User: What surface does this 68-residue minibinder cover on its target, a thiamine biosynthesis ATP pyrophosphatase-like protein from Nitrososphaerota?

Target: MVEKTVLVVFPSIYSLNKINSLETNIKKILKINNQHHGDLRKNESLIIIEADDPVLASSAVNLLFGIEKITIAKEVDSDFDTVLAAITNTTLSLLVKGEKFHIKIDGKTRNFLAKDLEITAMSSLIDKVSHLGAKPGSESDHDRQVYVYLTDTHAYVCIFVDKGLGGIPYNSQRSEILCCVYDELSAISCLQTIKMGFDVKILVCYRSEPDLLKLVKIVNKILPHMIEENQSIRICKIKGIANVFTRIITITQILTSIASKEKIGRVSLGISPMIFPASFCEHNANLVLQNKIIPWFALSGIDSEIFENAKKMGLEKYISSLDELCRNHPNNRKINTSETMKYVKDVLKTCKIITITVGSKNIHDIIDSLKSNH

Starting binder: MSPQYVLKRQMKILKQINGSYKKVAKKYEKLLDEYENGDYSEEEEEKIEKKFLKLMKKAKKYIKKFLF

Here is the predicted structure of the unmutated complex.
């Protein structure tokens, strides 16, 4: 049997018209992580990768947005007997005594009917595994599932299937946006902004040294998904402003001032009409619009996908803070905008740009660097 | 990629490829959880990273039987 072990990248539906951006991002993330591979191949909408180390290569590629799922698979010719043998051999190698197995077949080929393959594979497997006490299962009731994807030229018998992060390929929108990370909600907003394919620039606004440590740890979990080995991060210290609404207004003004100075046409606001009063969100949007900058609300819809992506990125310990904020809506208070602008000018004088090499080892060095540069 | 991320991926693969490795995967997941929930000095983090690198090599040997 002639077969190859490959990665199969299933692009998200929103990536189908941006496949070149996804391919570029795949090549870049593999290079950054020192993963050797052959040329990327297209088969229908799928991207096929021959990598020297499929485990490490799939791990690097699964950092990318724009992917529905990624698999490690045996690529075989789309010939009935060849595919049947690959399914049978793969399933036998995965089964443990007493397990229920299920064969899931997606896609299609002009060479044979998927249903005929399914029936024959199940019948053949039942005969071969009876001595192990293994038995057929179902989609909803199995211990092992072997996923098979059919195309006209090749079939992919998947050994490992992993859900992708969804969204759109990073920077495929070809538009810069400035985000601020100042709490857990704004961090999730930043993650959603990255997921939507913008070229994201990050500002950190911290209140204290313990807050800075927390925020830098959060940012360090986000940066690997932005595909650059080195990332420039803007950092500003904000005096302890107790009122949440005043603090957010101040951050919006800082964002807008930096975006205007750097000619960034968009800012991402870490608030949502689903959580905050509509008049407060409108007030913040107007502050941005008055400077001819486009305000963008990454959290316009809050659904399970936001929580799933936060969990996959290691932000799960902050999800409870987001959930609490949604249930404990803060009261609106009157805000003196002229007073906050004077303070903003002072804050902007102290803002610093630092370069972070992507990885967890720089956290303490980053904090020490900020302390010594005063 | 951090050793912790790679090890998480390896555990996910081990669970899918063979049920006999579920105990190994659960053991490693407990160690990962201990690291993520603890506060550690730079020296302690270095020791933990060396431990994770050893576990990655062991997990790679298990996975190699099914993928290569």
């Amino acid at each position: 049997m002639v077969e190859k072990t490959v990665l199969v990248v299933f692009p998200s539906i929103y990536s189908l018209n941006k496949i070149n951006s996804l391919e570029t991002n795949i090549k870049k993330i593999l290079k950054i992580n020192n993963q050797h591979h052959g040329d990327l191949r297209k088969n229908e909408s799928l991207i096929i990768i021959e990598a020297d180390d499929p485990v490490l290569a799939s791990s690097a590629v699964n950092l990318l947005f724009g992917i529905e799922k990624i698999t490690i698979a045996k690529e075989v010719d789309s010939d009935f007997d060849t595919v049947l043998a690959a399914i049978t051999n793969t399933t036998l190698s995965l089964l443990v005594k007493g397990e229920k197995f299920h064969i899931k077949i997606d896609g299609k080929t002009r060479n044979f009917l998927a249903k005929d393959l399914e029936i024959t594979a199940m019948s053949s497997l039942i005969d071969k595994v009876s001595h192990l006490g293994a038995k057929p299962g179902s989609e909803s009731d199995h211990d092992r599932q072997v996923y098979v994807y059919l195309t006209d030229t090749h079939a992919y018998v998947c050994i490992f299937v992993d859900k992708g992060l969804g969204g759109i390929p990073y920077n495929s929108q070809r538009s810069e946006i400035l985000c601020c990370v100042y709490d857990e909600l704004s961090a999730i907003s930043c993650l959603q902004t990255i997921k939507m394919g913008f070229d994201v620039k990050i500002l950190v606004c911290y209140r204290s040294e313990p807050d800075l440590l927390k925020l830098v740890k959060i940012v360090n979990k986000i940066l690997p998904h932005m595909i650059e080995e080195n990332q420039s991060i803007r950092i500003c210290k904000i005096k302890g402003i107790a009122n949440v609404f005043t603090r957010i207004i101040t951050i919006t003004q800082i964002l807008t001032s930096i975006a205007s100075k750097e000619k960034i046409g968009r800012v991402s606001l870490g608030i949502s009409p689903m959580i905050f009063p509509a008049s407060f969100c409108e007030h913040n949007a107007n502050l941005v619009l008055q400077n001819k900058i486009i305000p963008w609300f990454a959290l316009s819809g809050i659904d399970s996908e936001i929580f799933e992506n936060a969990k996959k990125m290691g932000l799960e310990k902050y999800i409870s803070s987001l959930d609490e904020l949604c249930r404990n809506h803060p009261n609106n208070r009157k805000i003196n905008t002229s007073e906050t602008m004077k303070y903003v000018k002072d804050v902007l004088k102290t803002c610093k740009i630092i370069t972070i090499t992507v990885g967890s080892k720089n956290i303490h060095d980053i904090i020490d660097s900020l302390k010594s540069n005063h | 990629m951090s050793p912790q991320y790679v090890l998480k991926r390896q555990m996910k693969i081990l669970k899918q490829i063979n049920g006999s490795y579920k105990k190994v995967a659960k053991k490693y997941e407990k160690l990962l959880d201990e690291y993520e929930n603890g506060d550690y000095s730079e020296e302690e983090e270095e020791k933990i990273e060396k431990k994770f690198l050893k576990l990655m090599k062991k997990a790679k040997k298990y996975i190699k039987k099914f993928l290569f």

Model: Mainly the target's helix around Val55, Leu56 and Ser59 and its strand from Ile159 to Asp162, with the binder's first helix lying across both. All structures and binding effects here are computed, not measured.

User: The first round is p.Arg9Ser. In that helix, Arg9 hydrogen-bonds to the target's Ser58 and Ser59, rests against Ser59 and Phe160, and forms a salt bridge with Asp162. Does the variant retain less affinity than the starting design?

Model: Yes, it is predicted to retain less. Ser9 keeps only a hydrogen bond to Ser59. Serine probably lacks the reach and charge to span the target's helix and strand, and new backbone hydrogen bonds from binder Leu67 to target Thr5 and Lys74 don't compensate.

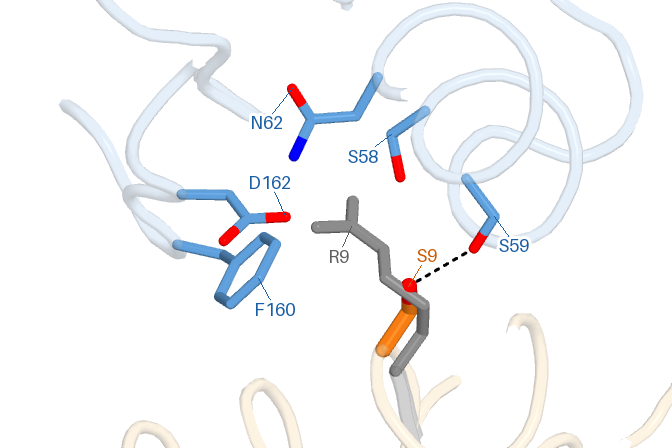
Close-up of p.Arg9Ser, with the old side chain gray, the new one orange, and target residues including Ser58, Ser59, Phe160 and Asp162 blue. Each close-up shows one of several predicted models, with close polar atoms joined by dashes; the text goes by what most predictions agree on, which may be fewer bonds.

User: The binder's terminal Met1 nestles against the target's Asn33, Leu56, Ser59 and Ala60, its backbone hydrogen-bonding to Asn33. Which way does binding move with p.Met1Phe?

Model: Sharply downward, in the prediction. Phe1 touches the same residues but loses the hydrogen bond, and binder Tyr5 leaves target Leu63, though Leu67 again bonds to Thr5. A rigid ring may fit poorly where flexible methionine can adapt.

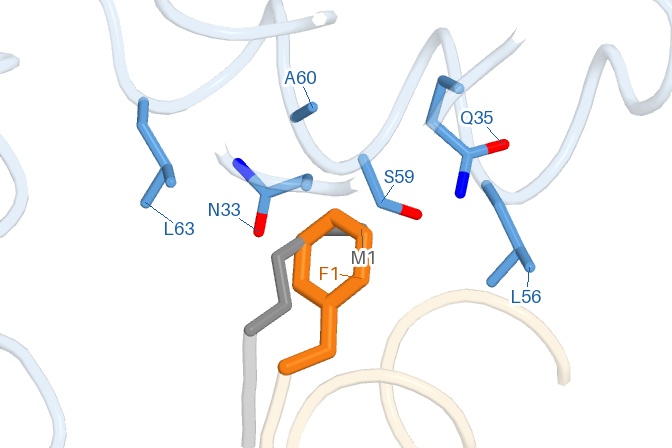
Close-up of p.Met1Phe with target Asn33, Leu56, Ser59, Ala60 and Leu63.

User: Asn18, in a binder loop, only grazes the target's Leu94, Val96 and Arg144. I claim p.Asn18Gln makes a better binder. Agree or disagree?

Model: Disagree; predicted binding is about equal. The longer Gln18 settles against Val96, and binder Glu36 gains a backbone hydrogen bond to target Lys317. Both may be too peripheral to matter.

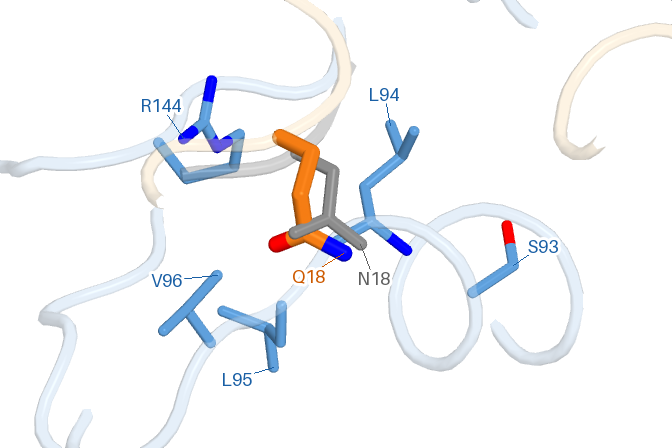
Close-up of p.Asn18Gln with target Leu94, Val96 and Arg144.

User: Asp39, in another binder loop, brushes target Lys217. Suppose someone swaps in p.Asp39Tyr. Is that an upgrade?

Model: No, the prediction is more of a wash. Tyr39 lies against the target's Leu213 and His364 and hydrogen-bonds to the histidine, as binder Glu45 now does. Burying these polar groups may cost about what the contacts repay.

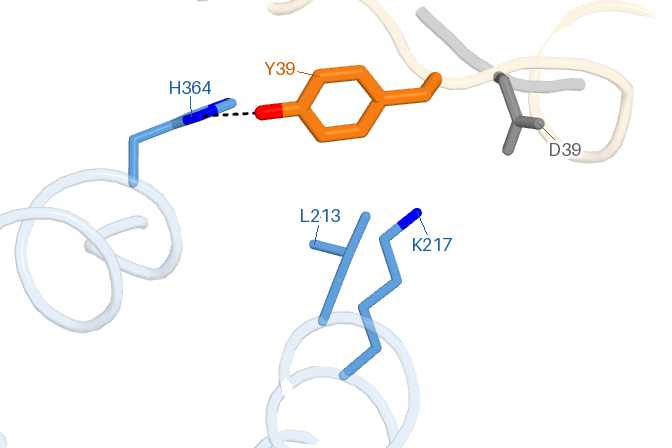
Close-up of p.Asp39Tyr with target Leu213, Lys217 and His364.

User: Glu36, in the binder's second helix, has no lasting contact with the target. Would p.Glu36Ser bind more weakly or more strongly?

Model: Probably neither; the two are modelled as roughly equal. Ser36 finds no stable partner either, so there seems little to lose or gain. The starting design is still the running best.

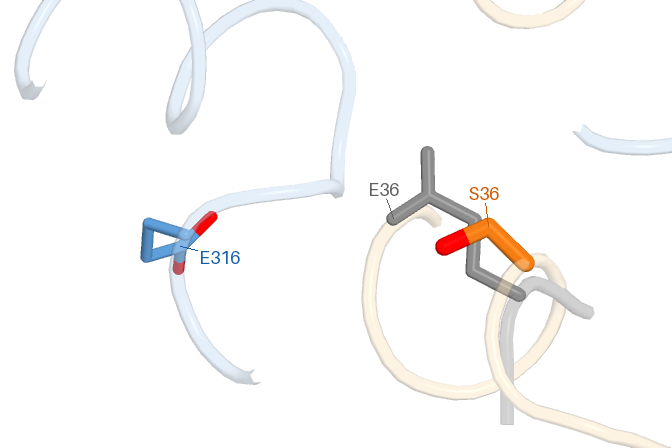
Close-up of p.Glu36Ser with target Glu316.

User: Glu42, in the binder's third helix, also lacks a steady partner. Would p.Glu42Arg make the binder better?

Model: Probably, yes: predicted binding improves, and this becomes the running best. Arg42 leans on target His364 and forms salt bridges with Asp365 and Asp368. A positive side chain plausibly suits an acidic patch that would repel glutamate. Nearby, binder Glu36 pairs with target Lys221, and the backbones of binder Gly38 and Tyr40 hydrogen-bond to target Lys217 and His364, respectively.

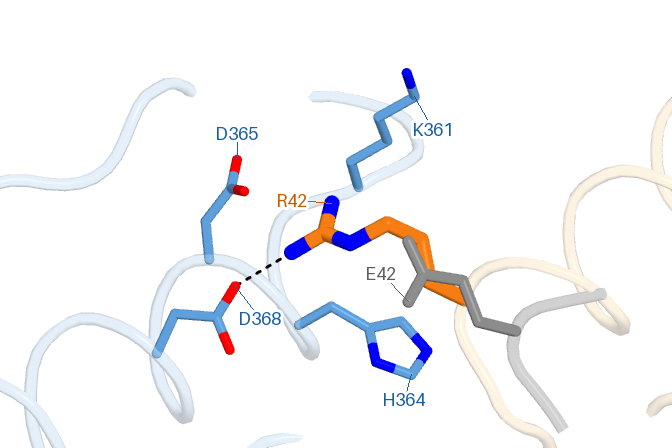
Close-up of p.Glu42Arg with target His364, Asp365 and Asp368.

User: With Arg42 carried forward, the next round is p.Phe66Tyr. Phe66, late in the binder's third helix, rests on target Ser93. Does the variant retain less affinity than the running best?

Model: No, it is expected to retain about the same. Tyr66 only skims Ser93, suggesting that this contact contributes little.

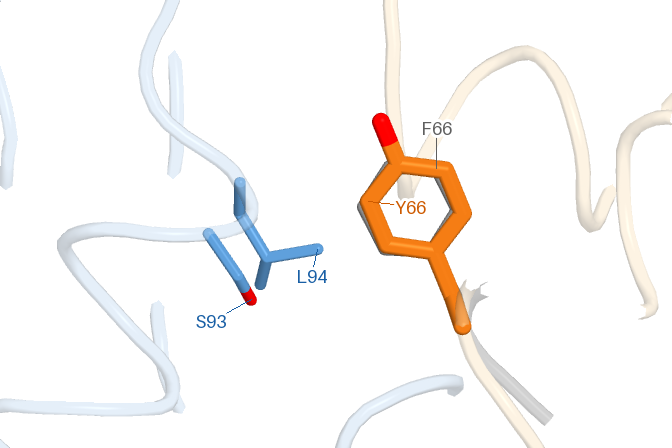
Close-up of p.Phe66Tyr with target Ser93 and Leu94.

User: In the running best, binder Asp39 now sits against target Leu213 and forms a salt bridge with Lys217. In which direction does p.Asp39Thr shift binding?

Model: In neither, by the prediction. Thr39 gives up the salt bridge and hardly meets Leu213, while binder Glu36 loses its pairing with target Lys221. These charge pairs may be exposed and worth little, which fits the earlier tolerance of tyrosine here.

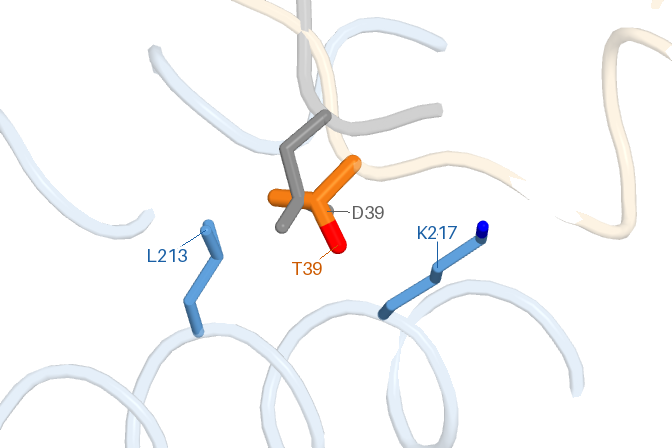
Close-up of p.Asp39Thr with target Leu213 and Lys217.

User: Val6, in the binder's first helix, packs against target Leu56. My claim is that p.Val6Leu beats the running best. Do you agree?

Model: I disagree; it is predicted to bind worse. Leu6 still meets Leu56, but binder Met1 no longer does, and the distant pairing of binder Glu36 with target Lys221 disappears. The larger side chain may crowd a snug spot and displace the methionine.

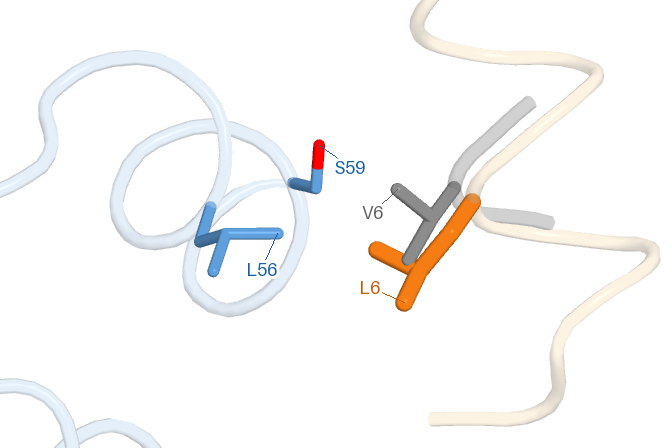
Close-up of p.Val6Leu with target Leu56 and Ser59.

User: Further along that helix, Lys15 hydrogen-bonds through its backbone to target Arg144. Would swapping in p.Lys15Glu be an upgrade?

Model: No, a predicted downgrade. Glu15 keeps the backbone bond. Binder Glu36 loses target Lys221, but that also happens with Thr39 at no apparent cost, so the contacts don't explain the drop. Reversing the charge might be unfavorable on a helix that faces target Asp162.

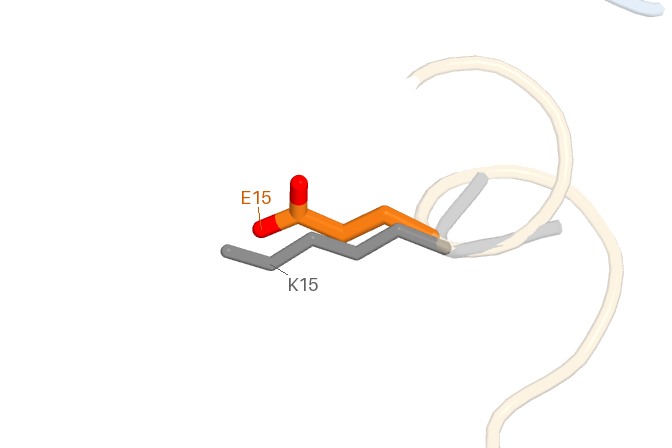
Close-up of p.Lys15Glu, with no target residue near enough to be drawn.

User: Binder Asn18 now has just a glancing contact with target Arg144. Would p.Asn18Met bind more weakly than the running best, or more strongly?

Model: Probably neither; the prediction is roughly level. Met18 also just grazes Arg144, apparently finding no pocket for its hydrophobic side chain.

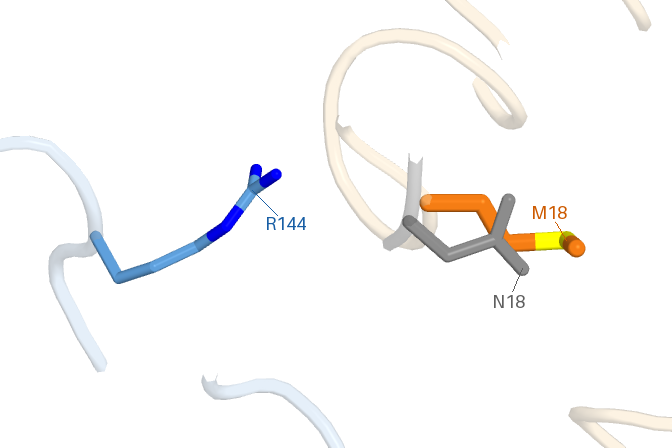
Close-up of p.Asn18Met with target Arg144.

User: Would p.Asn18Ser, replacing that same asparagine at the edge of target Arg144, make the binder better?

Model: Probably, yes. Predicted binding improves, making this the running best. Ser18 still only brushes Arg144, while far away binder Glu45 comes to rest on target His364. The local contacts don't account for the gain. Since glutamine and methionine make no difference, a small residue may simply suit the loop's shape.

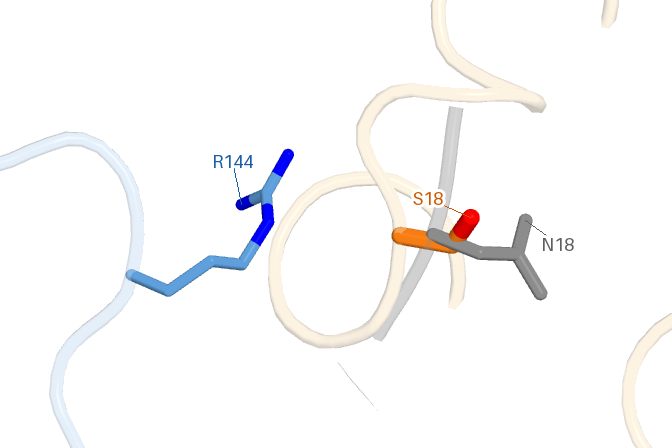
Close-up of p.Asn18Ser with target Arg144.

User: Keeping Ser18 and Arg42, consider p.Ser20Arg. Ser20, in the same loop as Ser18, lightly touches target Val96. Does the variant retain less affinity?

Model: No, computed affinity stays about the same. Arg20 only skirts the target's Leu95 and Val96, whose side chains offer its charge no partner. Ser20 stays.

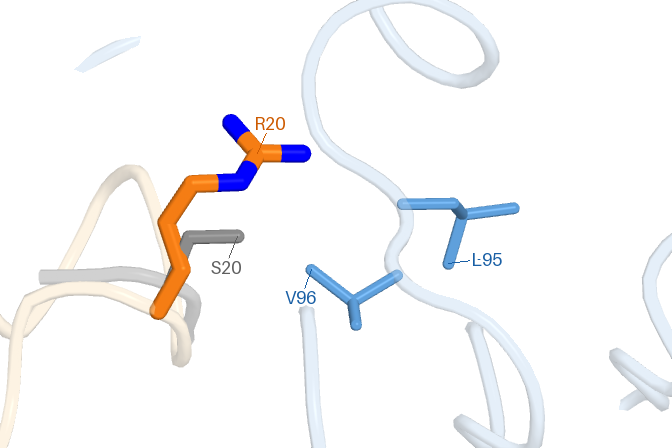
Close-up of p.Ser20Arg with target Leu95 and Val96.

User: Which design is best overall?

Model: The one carrying the substitutions p.Glu42Arg and p.Asn18Ser. It is predicted to bind far better than the starting design, with a confidently modelled interface.

Final binder: MSPQYVLKRQMKILKQISGSYKKVAKKYEKLLDEYENGDYSREEEEKIEKKFLKLMKKAKKYIKKFLF

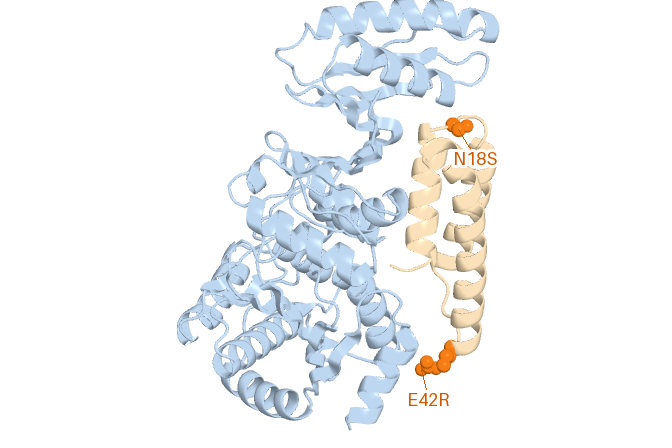
The whole final complex, with the target pale blue, the binder pale orange, and side chains that differ from the start as orange spheres.

User: So what does this target want from a binder?

Model: The predictions favor a first helix with flexible Met1 beside target Asn33 and Ala60, compact Val6 against Leu56, and long, positive Arg9 reaching from Ser59 to Asp162. They also favor lysine over glutamate at binder position 15, a small serine at 18, and arginine at 42, facing target Asp365 and Asp368.

Other contacts persist but are untested by substitution. Binder Tyr5 lies on target Leu63, and binder Lys12, Ile13 and Gln16 gather around target Phe160. Binder Lys60 pairs with target Asp53, while binder Leu67 and Phe68 cover target Ile72, Ile159 and Pro54.

The changes to avoid, on these predictions, are extra bulk at binder positions 1 and 6, a short neutral residue at 9, and negative charge at 15 or 42. Positions 20, 36, 39 and 66 tolerate the substitutions tried, and added contacts at such edges need not improve predicted binding.